Mutating a minibinder against the SWIRM domain of yeast SWI3

The target, the SWIRM domain of Saccharomyces cerevisiae SWI/SNF complex subunit SWI3: IVIPSYSKWFNLEKIHSIEVQSLPEFFTNRIPSKTPEVYMRYRNFMVNSYRLNPNEYFSVTTARRNVSGDAAALFRLHKFLTKWGLINYQVDSKLLPK

The starting design, a minibinder of 90 residues: NKRIKILKKEIKIVDNMLMPLIGISDILMIIYAILEKLAKKDPKKKKIIKKKQKIVDKKLKIVDRPIVPLIDIYDKLQIELHKEKRKAAQ

This is the structural model for those sequences.
């Protein structure tokens, strides 16, 4: 799986400070359904599901049908993962290894 | 590519409609959660707090109604954009 160089910090088994800063709602303990454990479960589902079929666009609706989370949280997580190229990443053909 | 440019513009419009609604929904959910904690802490005020929660829940339902259809539109546009980008890369 190819990910952008600026996303090498990403680790499926850990939560990086970039994630806490970008999606603070899961780390403030204000809402019982939004915890770091729930975040990791949603994130890993979305990343792993995309990696099983990287030629197909992984949609917010697909995430909503498979995890029990509110639509707003899943939409923001989807945007975050897409921004960092962890899902729905289209590699520039000029950058592909020979 | 003219079609890619149009799709990006349409996605931006839908995103600009979605983000404020999601923000309001998030604020209402936080208020609901705070009220739930207060009701557990002060049983004497439980009835009044639950009445306030019912009002918050009604507002949540109004704000949430357009979010799912807008996400559906957003996804359809993103899928089409993804297809056009793959086509242009050939």
């Amino acid at each position: 799986i190819v990910i952008p160089s600026y996303s090498k910090w990403f680790n499926l088994e850990k939560i990086h400070s970039i994630e806490v800063q970008s999606l603070p709602e899961f780390f403030t303990n204000r809402i019982p359904s939004k915890t770091p454990e729930v975040y990791m479960r949603y994130r890993n589902f979305m990343v792993n599901s995309y990696r099983l079929n990287p030629n197909e666009y992984f949609s917010v609706t697909t995430a909503r049908r498979n995890v029990s989370g509110d639509a707003a949280a899943l939409f923001r997580l989807h945007k975050f993962l897409t921004k960092w190229g962890l899902i729905n990443y289209q590699v520039d053909s000029k950058l592909l290894p020979k | 590519n003219k079609r890619i440019k149009i799709l990006k513009k349409e996605i931006k419009i839908v995103d600009n409609m979605l983000m404020p609604l999601i923000g309001i929904s998030d604020i209402l959910m936080i208020i609901y959660a705070i009220l739930e904690k207060l009701a557990k802490k002060d049983p004497k005020k439980k009835k009044i707090i639950k009445k306030k929660q019912k009002i918050v829940d009604k507002k949540l339902k109004i704000v949430d109604r357009p979010i799912v259809p807008l996400i559906d539109i957003y996804d359809k546009l993103q899928i089409e954009l993804h297809k056009e980008k793959r086509k242009a890369a050939q």

The site on the target combines helices and loops. Its helical part presents nonpolar Val60, Ala71, Ala72 and Phe75 alongside Thr61, Arg64, Arg76, His78 and Lys79. Its loops contribute Ile31, Asn55, Tyr57, Ser59, Asp70 and Gln90, among others. All structures and binding effects described here are computed predictions, not measurements.

The binder meets this site with two helices. On helix 1, Leu18, Met19 and Ile22 gather around target Phe75, while Asp15 and Asp26 form salt bridges with target Lys79 and Arg76. Helix 2 runs from target Arg64, past Val60 and Thr61, to Tyr57, Gln90 and Asn55. Each variant is made from, and compared with, the reference: the best design so far, initially the starting one.

1. The mutation p.Gln78Asn is predicted to be tolerated, ranking about level with the reference. This helix 2 side chain loses a methylene but keeps its amide and still lies against target Tyr57, so the extra length appears unnecessary. The reference is unchanged.

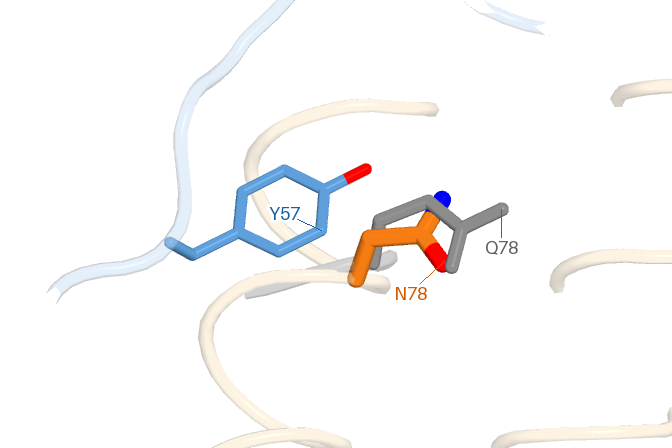
Binder p.Gln78Asn beside target Tyr57, with the old side chain in gray, the new one in orange and the target in blue. Dashes in these pictures mark polar contacts in a single prediction; the text follows the consensus of the predictions, so the two can differ.

2. With p.Met29Tyr, predicted binding is about the same, and the mutation is not kept. On helix 1, the aromatic ring takes over the flexible methionine's contact with target Asp70 and finds no new partner. Binder Ile71 loses touch with target Ala71 and Phe75, with no evident net cost.

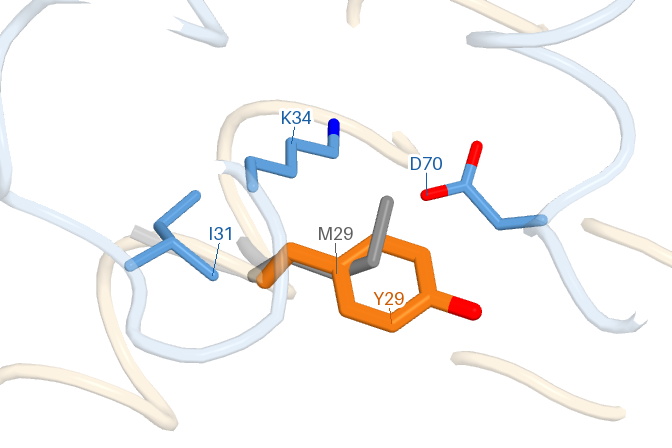
Binder p.Met29Tyr with target Ile31, Lys34 and Asp70.

3. The variant p.Arg86Thr ranks alongside the reference and is set aside. The helix 2 arginine rests against target Asn55 and hydrogen-bonds to it, whereas the shorter threonine bonds to target Gln90. One polar contact may simply substitute for the other.

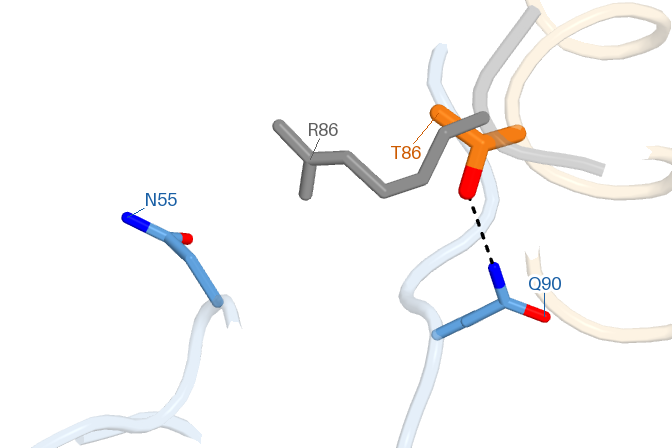
Binder p.Arg86Thr with target Asn55 and Gln90.

4. Together, p.Asp15Ser/p.Ile30Leu/p.Asp42Phe leave predicted binding essentially unchanged. On helix 1, Ser15 gives up the salt bridge to target Lys79, while Leu30 settles against target Arg30, which isoleucine only grazes. Binder position 42, in a loop, makes no lasting target contact in either form. The effects could each be small or could cancel, and none of the mutations is carried forward.

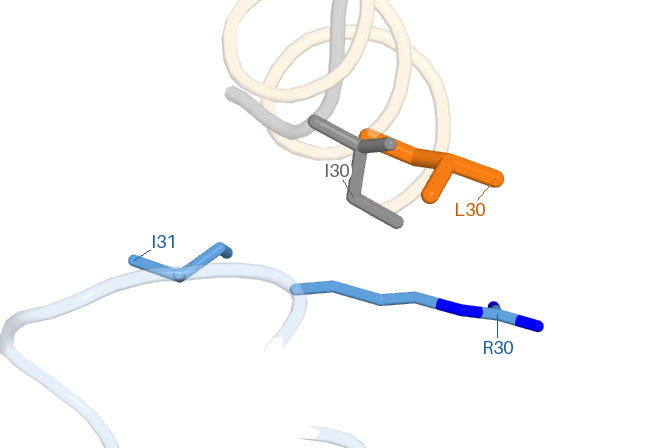
Binder p.Ile30Leu with target Arg30 and Ile31.

5. The mutation p.His82Arg is predicted to be neutral. Arginine preserves this helix 2 position's packing with target Tyr57 and Gln90 and its backbone hydrogen bond to Gln90. It trades histidine's side-chain bond to Gln90 for bonds to the backbone of target Pro54 and Asn88, apparently an even exchange. Histidine stays.

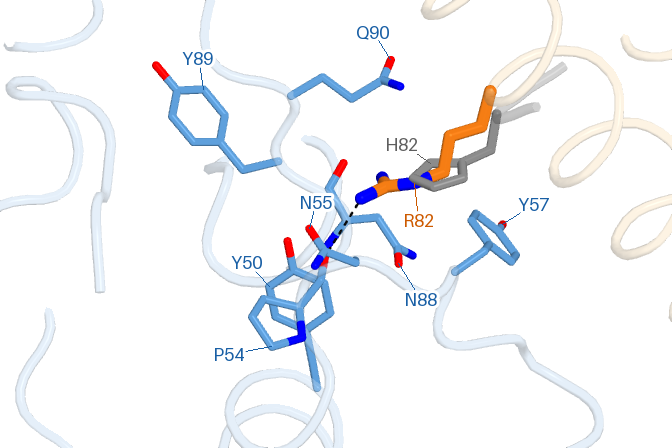
Binder p.His82Arg among target residues including Pro54, Tyr57, Asn88 and Gln90.

6. Predicted binding is neither stronger nor weaker with p.Ile67Phe, so the reference stands. Isoleucine on helix 2 scarcely reaches target Ala71, and the larger ring lies against both Ala71 and Ala72. However, binder Val68 parts from target Arg64, and binder Ile71 from target Ala71 and Phe75. The new packing seems to come at the expense of its neighbours.

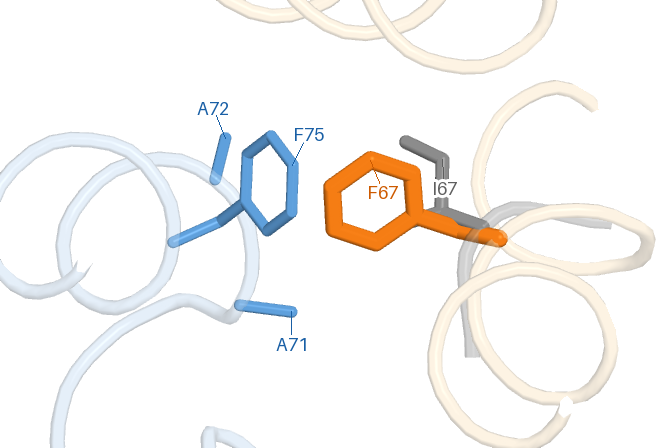
Binder p.Ile67Phe with target Ala71, Ala72 and Phe75.

7. The mutation p.Asp75His is predicted to be severely damaging and is discarded. In the reference, this helix 2 aspartate nestles against target Ser59 and Val60, hydrogen-bonding to the backbone of Val60 and Thr61 and to the Thr61 side chain. A compact carboxylate is well suited to accepting bonds from backbone amides and a hydroxyl, which a bulkier imidazole probably cannot reproduce. The variant cannot be placed reliably on the target, so this inference rests on the old contacts alone.

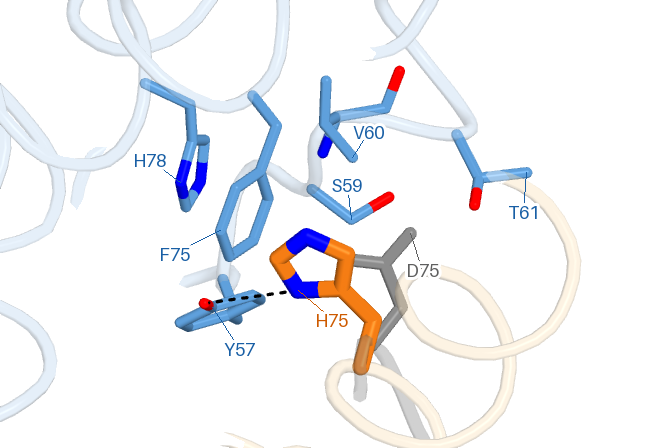
Binder p.Asp75His with target residues including Ser59, Val60 and Thr61.

8. The variant p.Ile71Gln is predicted to bind worse. Isoleucine on helix 2 sits on the nonpolar patch formed by target Val60, Ala71 and Phe75. Glutamine keeps the Ala71 and Phe75 contacts and adds hydrogen bonds to target Arg64 and the Ala71 backbone, but loses Val60. Those bonds probably fail to repay the lost packing and the cost of stripping water from an amide, although helix 1 contacts also shift. Isoleucine is retained.

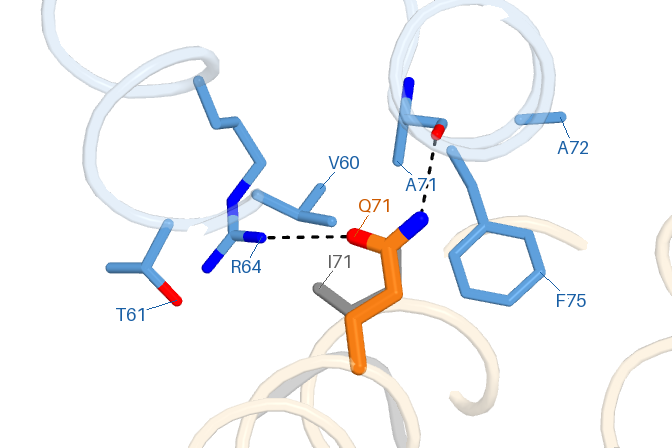
Binder p.Ile71Gln with target residues including Val60, Arg64, Ala71 and Phe75.

9. With p.Tyr74Trp, predicted binding is slightly stronger, and this variant becomes the reference. Tyrosine on helix 2 contacts only target Phe75, whereas the broader indole also reaches target Val60, His78 and Lys79. Wider coverage may account for the small gain. Elsewhere, binder Met29 loses its contact with target Asp70.

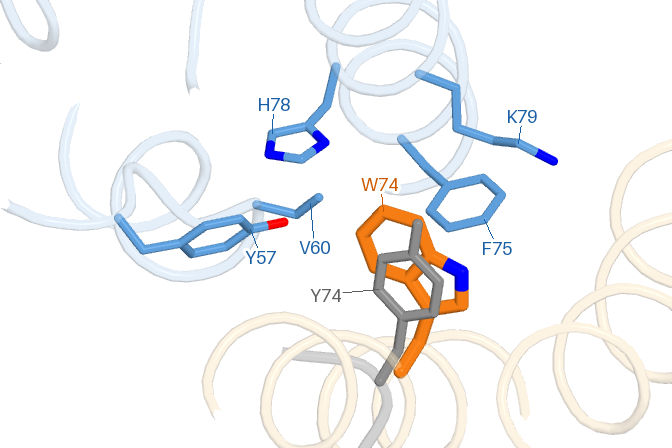
Binder p.Tyr74Trp with target Tyr57, Val60, Phe75, His78 and Lys79.

10. The combination p.Met19Glu/p.Ser25Phe/p.Gln78Asn is predicted to be advantageous, and all three mutations enter the reference. On helix 1, Glu19 gives up methionine's contact with target Phe75, while Phe25 reaches target Asp70 from a position where serine has no stable partner. Binder Asn78 stays against target Tyr57, and binder Met29 now meets target Ile31. The added packing is a plausible source of the gain, especially as p.Gln78Asn alone is neutral in variant 1, but no single mutation can be credited.

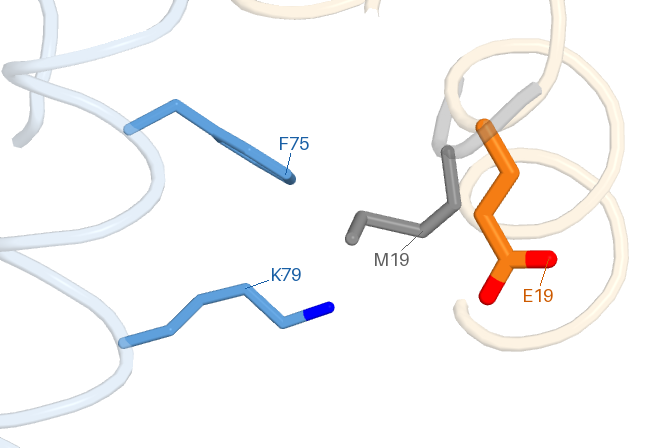
Binder p.Met19Glu with target Phe75 and Lys79.

11. The variant p.Trp74Phe/p.Asn78Tyr/p.Lys85Gln ranks far worse and is dropped. It alters helix 2 where Trp74 covers the patch around target Phe75, where Asn78 meets target Tyr57, and where Lys85 lies along target Gln90. No trustworthy bound arrangement emerges, so there are no new contacts to inspect. Tyrosine might crowd target Tyr57, but this variant cannot separate the mutations' effects.

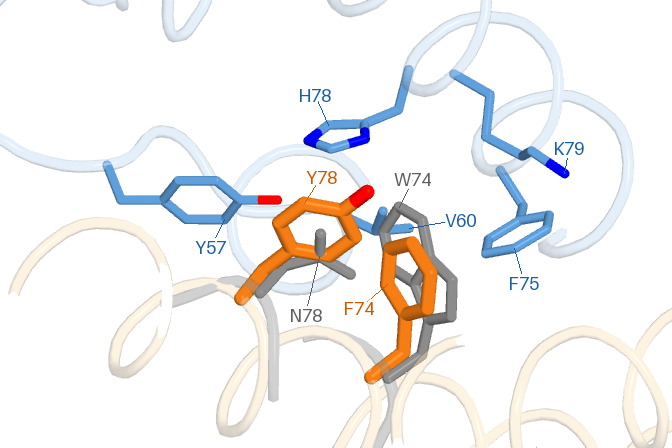
Binder p.Trp74Phe/p.Asn78Tyr with target Tyr57, Val60, Phe75, His78 and Lys79.

12. On its own, p.Trp74Phe is predicted to be tolerated, ranking about the same as the reference, which keeps tryptophan. The smaller ring holds on to target Val60 and Phe75 but not His78 or Lys79, and binder Phe25 gains contact with target Ala72. The large loss in variant 11 therefore probably involves its other mutations, separately or in combination.

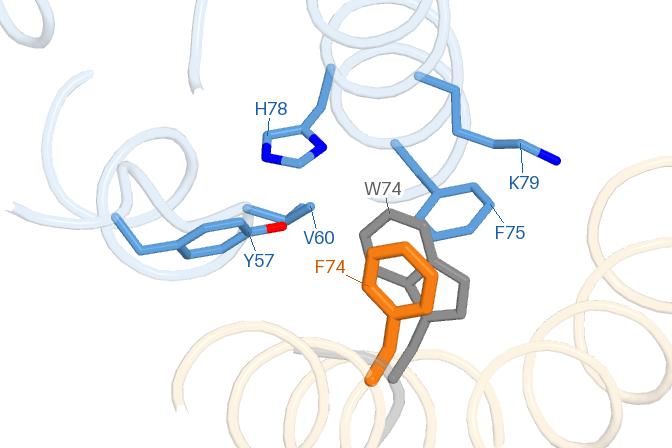
Binder p.Trp74Phe with target Tyr57, Val60, Phe75, His78 and Lys79.

13. The mutation p.Trp74Asn makes little difference to predicted binding and is not adopted. The small amide abandons tryptophan's broad packing and merely brushes target Phe75, while binder Phe25 again picks up target Ala72, perhaps in compensation. An aromatic ring at binder position 74 thus appears dispensable in this background, which cautions against reading much into the slight gain of variant 9.

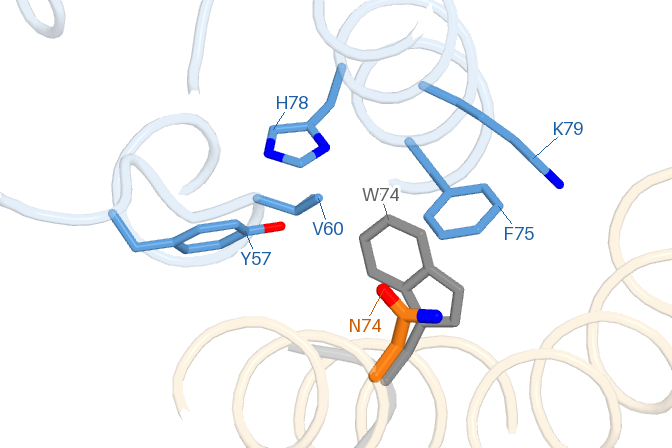
Binder p.Trp74Asn with target Tyr57, Val60, Phe75, His78 and Lys79.

14. Predicted binding is weaker with p.Lys85Asn, so lysine remains. Its long side chain extends from helix 2 to lie along target Gln90, which asparagine hardly reaches. Lost reach is a reasonable explanation, and a new backbone hydrogen bond from binder Ala89 to target Ser93 evidently does not make up for it. The mutation at this position may also have contributed in variant 11.

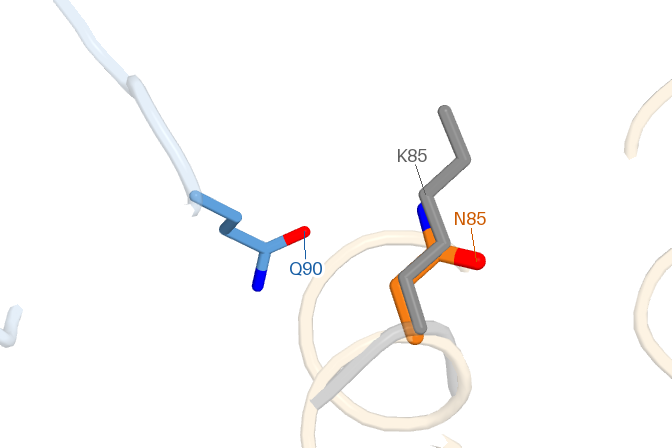
Binder p.Lys85Asn with target Gln90.

15. Applied to the current reference, p.Met29Tyr ranks slightly worse and is not kept. Tyrosine preserves methionine's contact with target Ile31, adds one with target Lys34 and hydrogen-bonds to target Ser33. These gains do not explain the decline. The same mutation is neutral in variant 2, where it faces target Asp70, so its effect may depend on its surroundings.

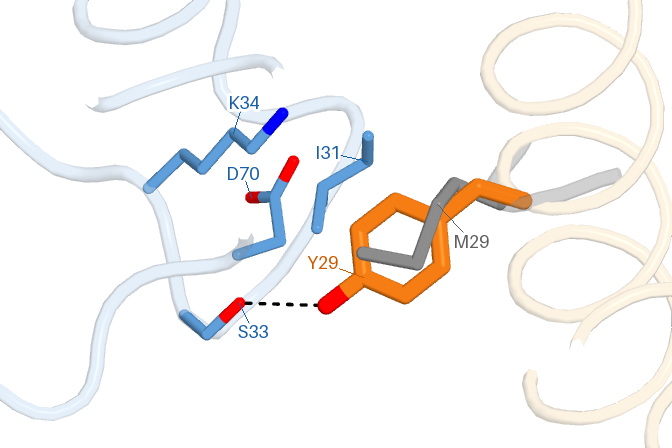
Binder p.Met29Tyr with target Ile31, Ser33, Lys34 and Asp70.

16. The variant p.Pro66Lys is predicted to bind far better and becomes the reference. Neither residue at this helix 2 position makes a persistent target contact, and the only contact change is a lost hydrogen bond from binder Arg86 to the backbone of target Asn55. The contacts therefore offer no explanation. Proline lacks the amide hydrogen used in helical hydrogen bonding, so replacing it may steady the helix that carries binder Ile71 and Asp75.

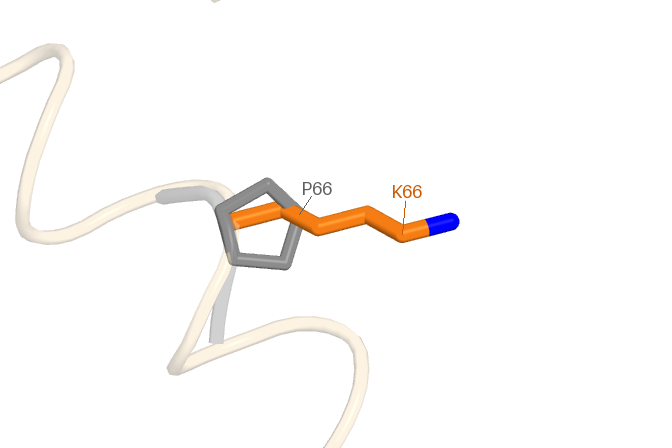
Binder p.Pro66Lys, with no target residue near enough to be drawn.

The best design overall carries p.Met19Glu/p.Ser25Phe/p.Pro66Lys/p.Tyr74Trp/p.Gln78Asn. It ranks far better than the starting design, and its interface is predicted with confidence.

Its sequence: NKRIKILKKEIKIVDNMLEPLIGIFDILMIIYAILEKLAKKDPKKKKIIKKKQKIVDKKLKIVDRKIVPLIDIWDKLNIELHKEKRKAAQ

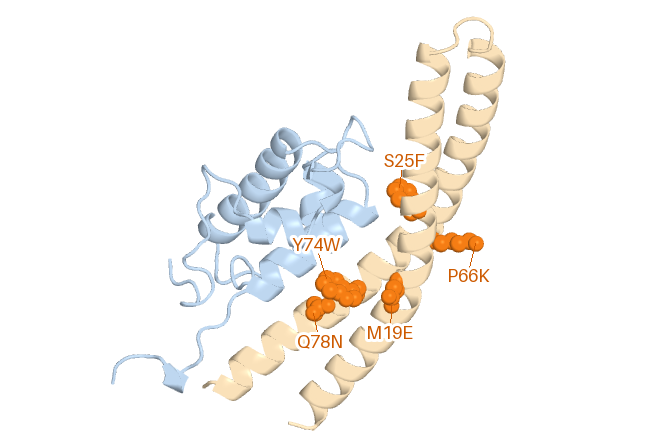
The whole final complex, with the target in pale blue, the binder in pale orange and the side chains that differ from the start as orange spheres.

Against this target, the predictions favor a binder whose helix 2 presents an aspartate at position 75, to hydrogen-bond with target Val60 and Thr61, and a nonpolar side chain such as isoleucine at 71, to cover target Val60, Ala71 and Phe75. Further along, they favor a long side chain such as lysine at 85 beside target Gln90. Next to target Tyr57, they accept asparagine or glutamine at binder position 78 and histidine or arginine at 82. Binder position 74 is permissive, with tryptophan only slightly ahead of tyrosine.

On helix 1, the modelled interface keeps nonpolar Leu18 and Ile22 against target Phe75 and Asp26 paired with target Arg76, though no variant tests them. Binder Phe25 and Glu19 are supported only as part of a combination, and tyrosine offers no advantage over methionine at 29.

The predictions argue against histidine at binder position 75, glutamine at 71, asparagine at 85 and the combined p.Trp74Phe/p.Asn78Tyr/p.Lys85Gln. They also disfavor proline at 66, within the helix that carries much of the interface, even though it makes no lasting contact with the target.